# Fitting a minibinder to a VapC toxin

The surface in question is a stretch of helices and connecting loops on a type II toxin-antitoxin system VapC family toxin from Mobiluncus porci. It mixes oily and aromatic side chains with charges of both signs, and the binder that has to cover it is a helical miniprotein of 73 residues.

Target sequence: MVNYLLDTNVISELRQSKRARNTSMLQWMSGKETDNFFISSITLEEIYDGILRVESRENKQATRLRKWFKHDVINAFRGKILSIDEYVALRTSEINIVRTYPENDAYIAATALVHAMPLVTRNVKDFEDIGGLSLVNPFAD

Starting binder: MTPEEIFDEVFEKYGGIGDPRFVKAMYLLAKAAKEGASEEELRALLERIREKIGPDFERFAPALEEFVRRLAQ

Every structure and every change in binding here comes from computer prediction, with nothing measured at the bench. Each design adds substitutions to the current lead, the best binder so far. The first lead is the starting binder, which the prediction cannot place on the target with confidence.

## D8E + Y27F + D56N

For D8E + Y27F + D56N, predicted binding to the target is lower. The substitutions lengthen an acid in helix 1, remove a hydroxyl in helix 2 and neutralize a charge in helix 4. Neither version has a reliable placement, so contacts cannot explain the drop.

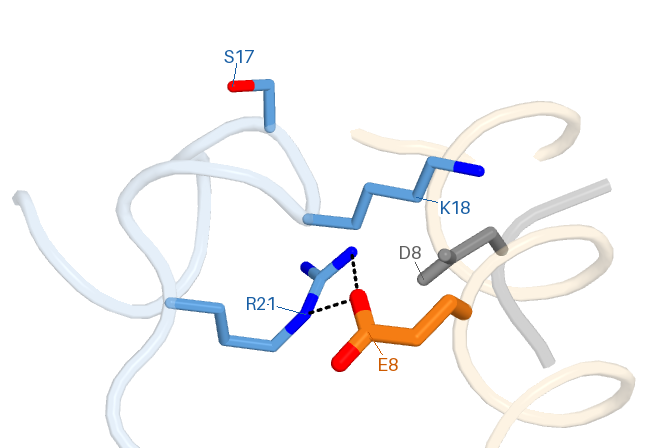
D8E near target S17, K18 and R21, with the old side chain in gray, the new one in orange and target residues in blue. Throughout, dashed lines are the polar contacts of just the one model drawn; the text counts only contacts that most of the models share.

## E12I + D56E

Carrying E12I + D56E, the binder forms a predicted interaction that roughly matches the current lead's. Helix 1 trades an acid for a branched hydrocarbon, while position 56 keeps its charge on a longer arm. The placement remains uncertain, and both are set aside.

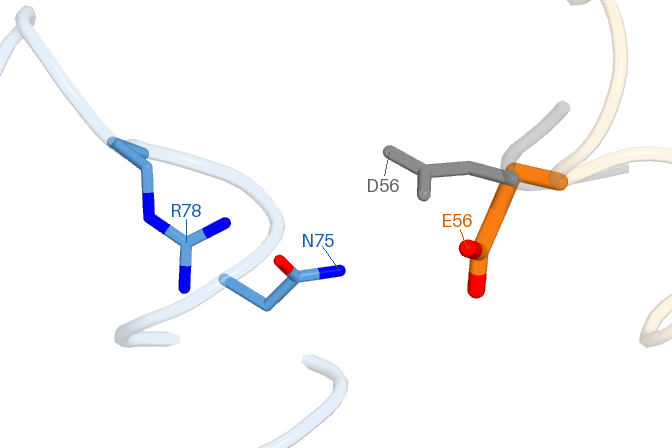
D56E with target N75 and R78.

## P20E

The P20E form is expected to grip the target about as tightly as the current lead. Replacing the rigid proline in helix 2 with a flexible acid does not settle the binder anywhere, and the proline stays.

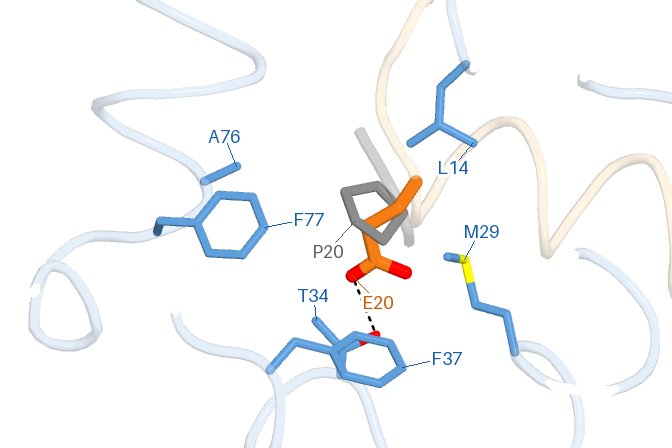
P20E with target L14, M29, T34, F37, A76 and F77.

## R21F

For R21F, computed binding falls. The next position along helix 2 loses a positive charge and gains an aromatic ring. With no dependable contacts to compare, the cause is unclear, and the binder keeps its arginine.

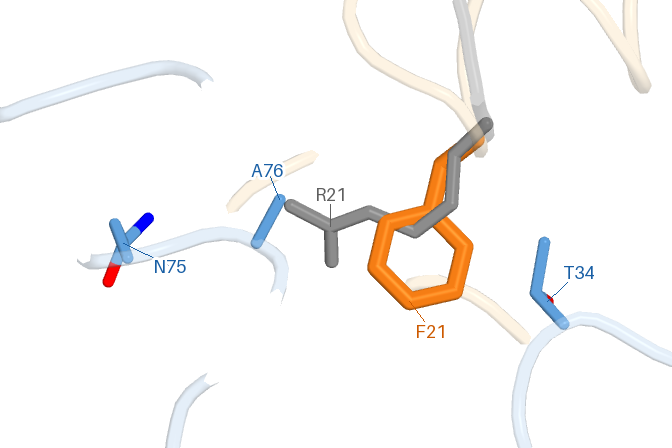
R21F with target T34, N75 and A76.

## D8E + F22Y

With D8E + F22Y, the modelled interaction is about level with the current lead's. Both are conservative changes, adding a methylene in helix 1 and a hydroxyl in helix 2. The binder still lacks a clear position, and neither is kept.

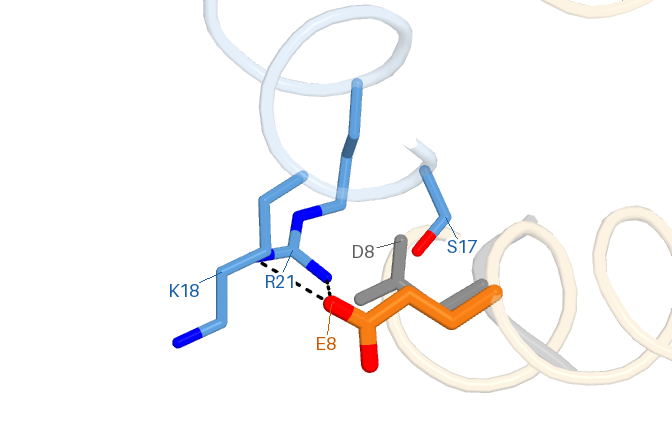
D8E with target S17, K18 and R21.

## I17L + P20S

The I17L + P20S form is predicted to hold the target less tightly. Leucine reshapes a side chain in the loop between helices 1 and 2, and serine makes position 20 small and polar. No trustworthy interface emerges to explain the loss, so the starting binder remains the lead.

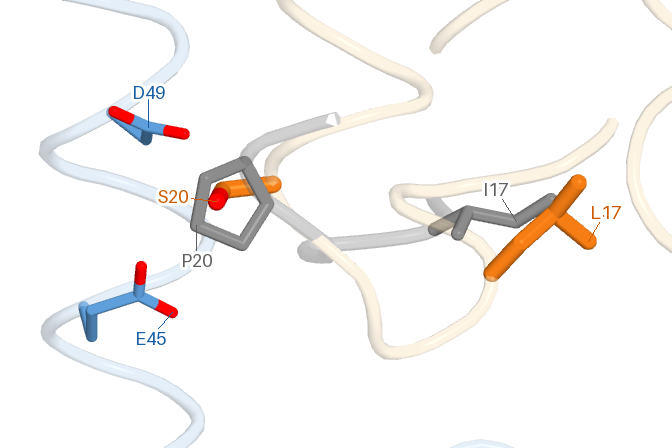
P20S and I17L with target E45 and D49, the old binder laid onto the new pose.

## F7W + R59Y

For F7W + R59Y, predicted binding is higher, and the binder now takes up a definite position. Its W7, in helix 1, rests against target A20, R21 and L26 and hydrogen bonds to target S17. Its Y59, in helix 4, only grazes target D72 and N75.

Tryptophan offers a broader ring than phenylalanine, plus a hydrogen bond donor, which plausibly suits this partly oily, partly polar patch. The substitutions arrive together, though, so neither can claim the gain. Both pass into the new lead.

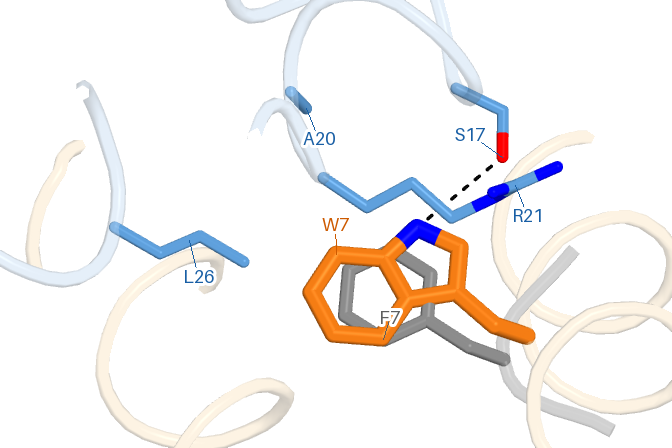
F7W with target S17, A20, R21 and L26.

## F11L + V23A + Y27D

Carrying F11L + V23A + Y27D, the binder has a far weaker predicted interaction and loses its defined position. In the current lead, F11 lies along target R15, Q16, S17 and A20. On helix 2, V23 meets target L14 and A20, and Y27 covers target L26 and S30.

All three side chains shrink, and one puts a charge where a ring lay against leucine. Lost hydrophobic contact is a likely cause, though it cannot be pinned on one position. The lead is unchanged.

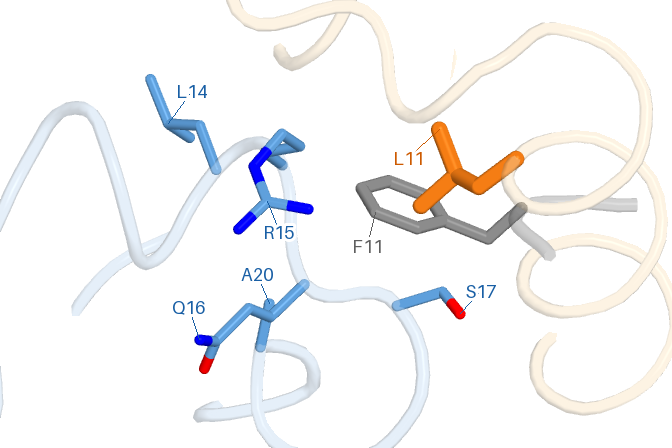
F11L with target L14, R15, Q16, S17 and A20.

## G18Q

The G18Q form is expected to grip less tightly, and its placement becomes uncertain. The binder's G18 sits in the loop, just brushing target I11, L14 and R15. Glycine fits tight spaces and allows backbone angles that other residues resist, so glutamine may crowd the target or strain the loop. Glycine stays.

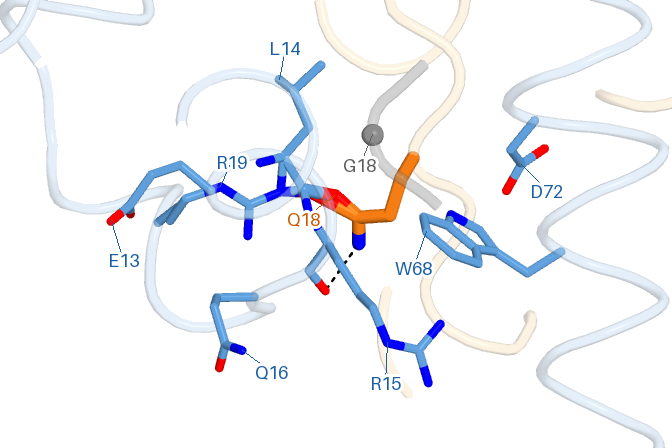
G18Q with target L14, R15, Q16, W68 and D72.

## D8E + I17V + V23T

For D8E + I17V + V23T, computed binding drops, again without a reliable placement. In the current lead, D8 hydrogen bonds to target S17 and forms a salt bridge with target R21, while I17 lightly touches target R15, W68 and D72.

A longer acid could upset that polar geometry, and threonine introduces a hydroxyl where V23 faces the nonpolar L14 and A20 of the target. Either might contribute, and all three are discarded.

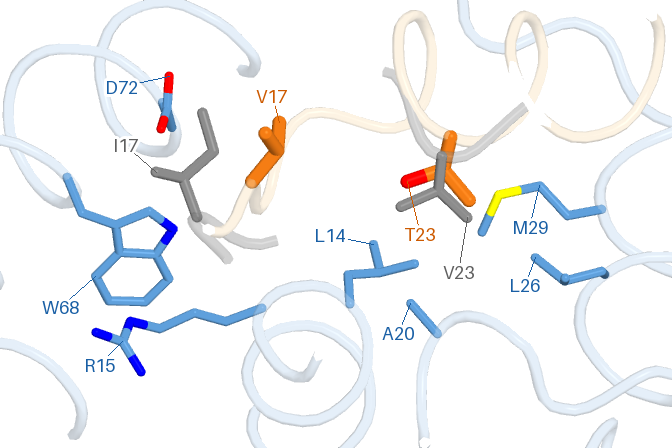
V23T and I17V with target L14, R15, A20, W68 and D72.

## K24M + K52P + D56S

With K24M + K52P + D56S, the modelled interaction is weaker and the position is no longer clear. The lead's K24 lies against target S30 and hydrogen bonds to the backbone of target K32. Its K52, in helix 3, pairs with target E33, and its D56 skims target N75 and R78.

Methionine cannot donate that hydrogen bond, and proline both removes the salt bridge and may distort the helix. The lead keeps its original residues.

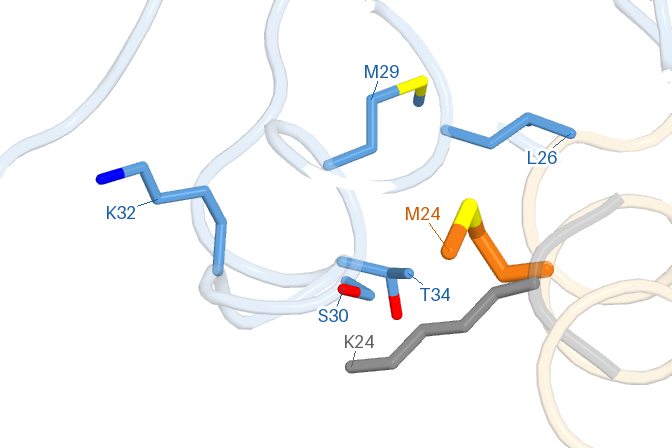
K24M with target S30, K32 and T34.

## F11E

The F11E form is predicted to grip the target more tightly. The phenylalanine lay over target R15, Q16, S17 and A20, whereas the glutamate makes a salt bridge with target R21 and a hydrogen bond to the backbone of target K18.

Nearby contacts rearrange. Binder D8 gains hydrogen bonds to the backbone of target K18 and R19, and W7 leaves target S17 and A20 for K18. Binder E4 loses touch with target R21. This stretch of the target is rich in positive charge, which probably suits an acid better than a ring. F11E joins the lead.

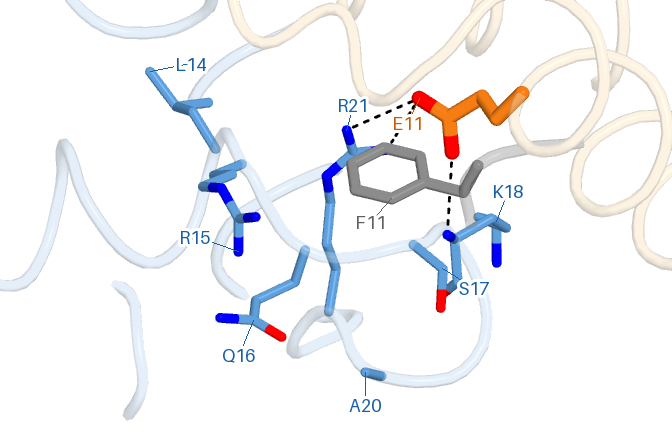
F11E with target R15, Q16, S17, K18, A20 and R21.

## D19E + P20I

For D19E + P20I, predicted binding is about steady. The binder's P20 already sits against a hydrophobic patch formed by target L14, T34, F37 and F77, and isoleucine extends that contact to M29. In the loop, D19 touches target A76, while E19 also reaches D72, and the backbone of binder G18 gains a hydrogen bond to target W68.

The added contacts bring no clear benefit, perhaps because moving one acid toward another offsets better packing. The pair is not kept.

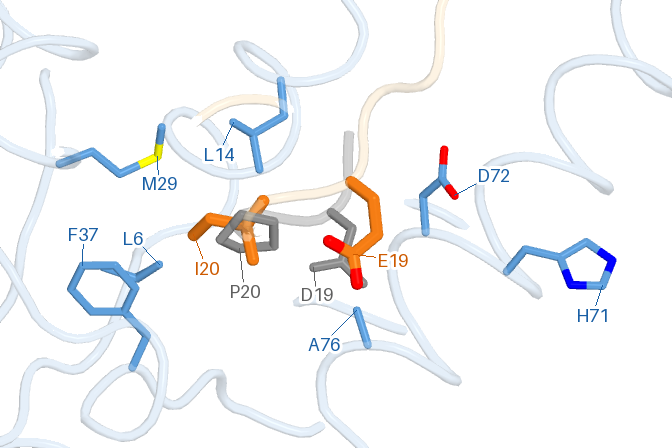
P20I and D19E with target L14, M29, F37, D72 and A76.

## G16R + P20I + F22V

Carrying G16R + P20I + F22V, the binder forms a predicted interaction far stronger than the current lead's. In the loop, G16 had only glancing contact with target R15, W68 and D72, and R16 now lies against target R15. Arginines can stack through their flat ends despite sharing a charge. Binder I20 again adds target M29 to the hydrophobic patch, while position 22 makes no lasting target contact as either residue.

Helix 1 adjusts too. Binder E4 and W7 settle against target R19, with E4 also meeting A20, while W7 leaves target K18. Binder D8 gives up its hydrogen bond to target K18 and its salt bridge with R19.

P20I brought no gain alongside D19E, so it cannot simply be credited here. The three substitutions enter the lead as a set.

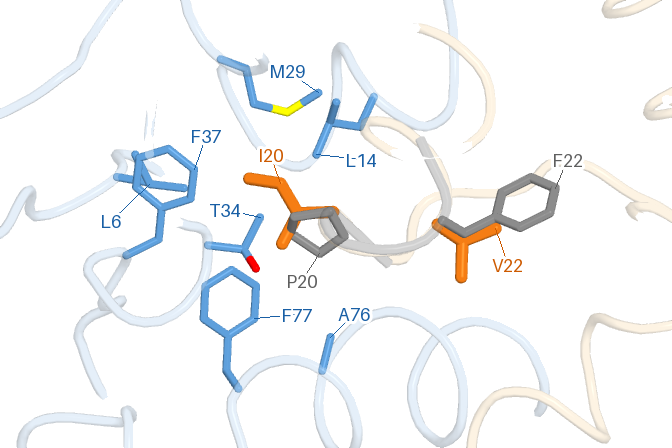
P20I and F22V with target L14, M29, T34, F37 and F77.

## K24R + L28A

The K24R + L28A form is expected to hold the target far less tightly. Arginine preserves the lysine's hydrogen bond to the backbone of target K32 and its contact with T34, but loses target S30. Alanine also gives up the slight touch that binder L28 had with S30.

These small differences hardly explain so large a fall, though trimming a leucine might also weaken the binder's own packing. Both are dropped.

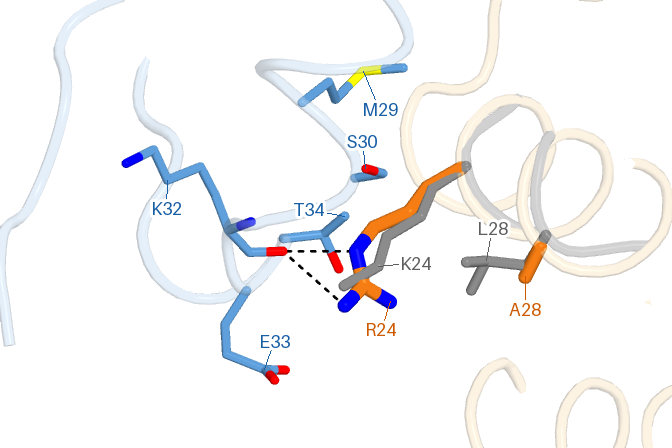
K24R and L28A with target S30, K32 and T34.

## D8E + G18Y + Y59N

For D8E + G18Y + Y59N, computed binding is far lower. Binder E8 loses the aspartate's hydrogen bond to the backbone of target R19 and only brushes K18. Binder N59 loses the tyrosine's contact with target H71. Binder Y18 keeps the glycine's backbone hydrogen bond to target D72 and adds contacts with R15, W68 and D72.

Elsewhere, the contacts of binder E4 with target R19, W7 with L26 and R16 with R15 disappear, and binder D19 sits close to the like-charged target D72. As with G18Q, a side chain at position 18 may disturb the loop's fit, although here it is one change among three. The lead stands.

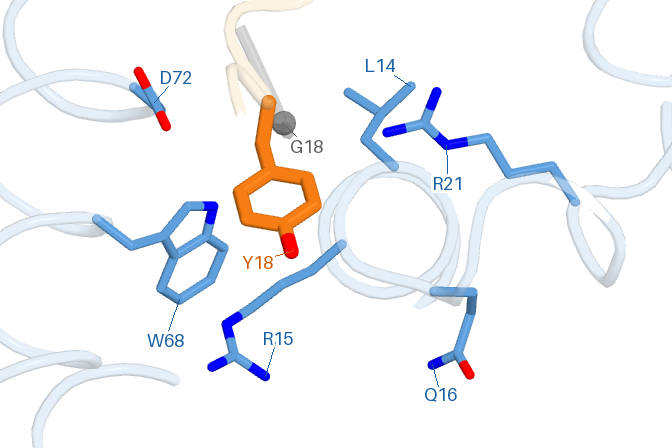
G18Y with target L14, R15, W68 and D72.

## W7Y + R16G + Y59K

With W7Y + R16G + Y59K, the modelled interaction is far weaker. Binder W7 lay against target R19 and L26, whereas Y7 touches K18 and hydrogen bonds to R21. Glycine at 16 loses target R15 and just grazes D72. Binder K59 replaces the ring's contact with target H71 by a hydrogen bond to its backbone.

Binder D8 and E11 gain salt bridges to target R19 and R21 respectively, but D8 loses its backbone hydrogen bond, and binder D19 again nears target D72. The new polar contacts apparently do not make up for the lost packing, and none of the three is kept.

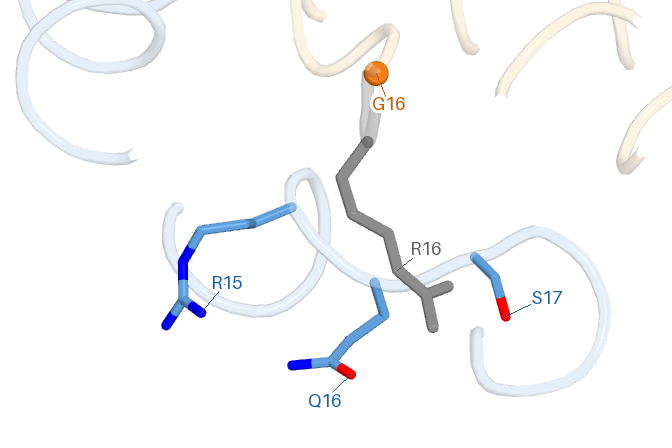
R16G with target R15, Q16 and S17.

## What this target wants

The best design carries F7W + F11E + G16R + P20I + F22V + R59Y. It has a confidently modelled interface and is predicted to bind far better than the starting binder.

Final binder: MTPEEIWDEVEEKYGRIGDIRVVKAMYLLAKAAKEGASEEELRALLERIREKIGPDFEYFAPALEEFVRRLAQ

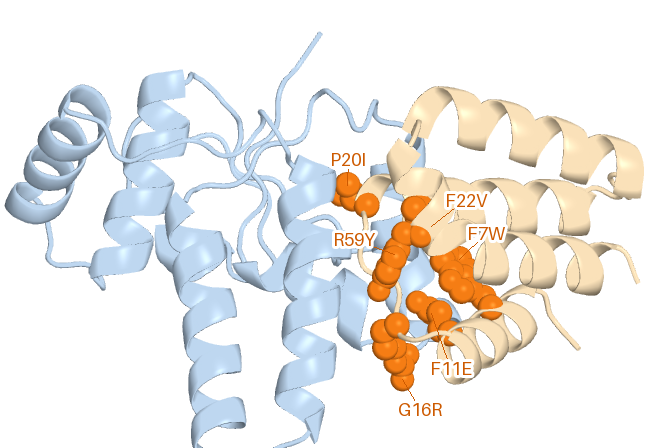
The whole final complex, with the target in pale blue, the binder in pale orange and the side chains that differ from the start as orange spheres.

On helix 1, the predictions favor a large aromatic at position 7, against target R19 and L26, with acids around it. Binder D8 bonds to the backbone of target R19, and E11 ends up paired with that arginine's side chain. F11E is the only gain traced to a single substitution.

In the loop, they favor arginine at 16 and glycine at 18, with the binder's backbone hydrogen bonding to target R19 and D72. On helix 2, they favor hydrophobic I20 and V23 over target L14 and M29, with I20 also reaching F37 and F77. Beside these, binder K24 bonds to the backbone of target K32, and Y27 covers target L26, Q27 and S30. Farther along, binder K52 and D56 pair with target E33 and R78, and Y59 rests on target H71.

The predictions argue against a side chain at position 18. More tentatively, since these changes came in groups, they disfavor smaller or more polar residues at 7, 23, 27 and 59, replacing either K24 or K52, and pushing an acid toward target D72.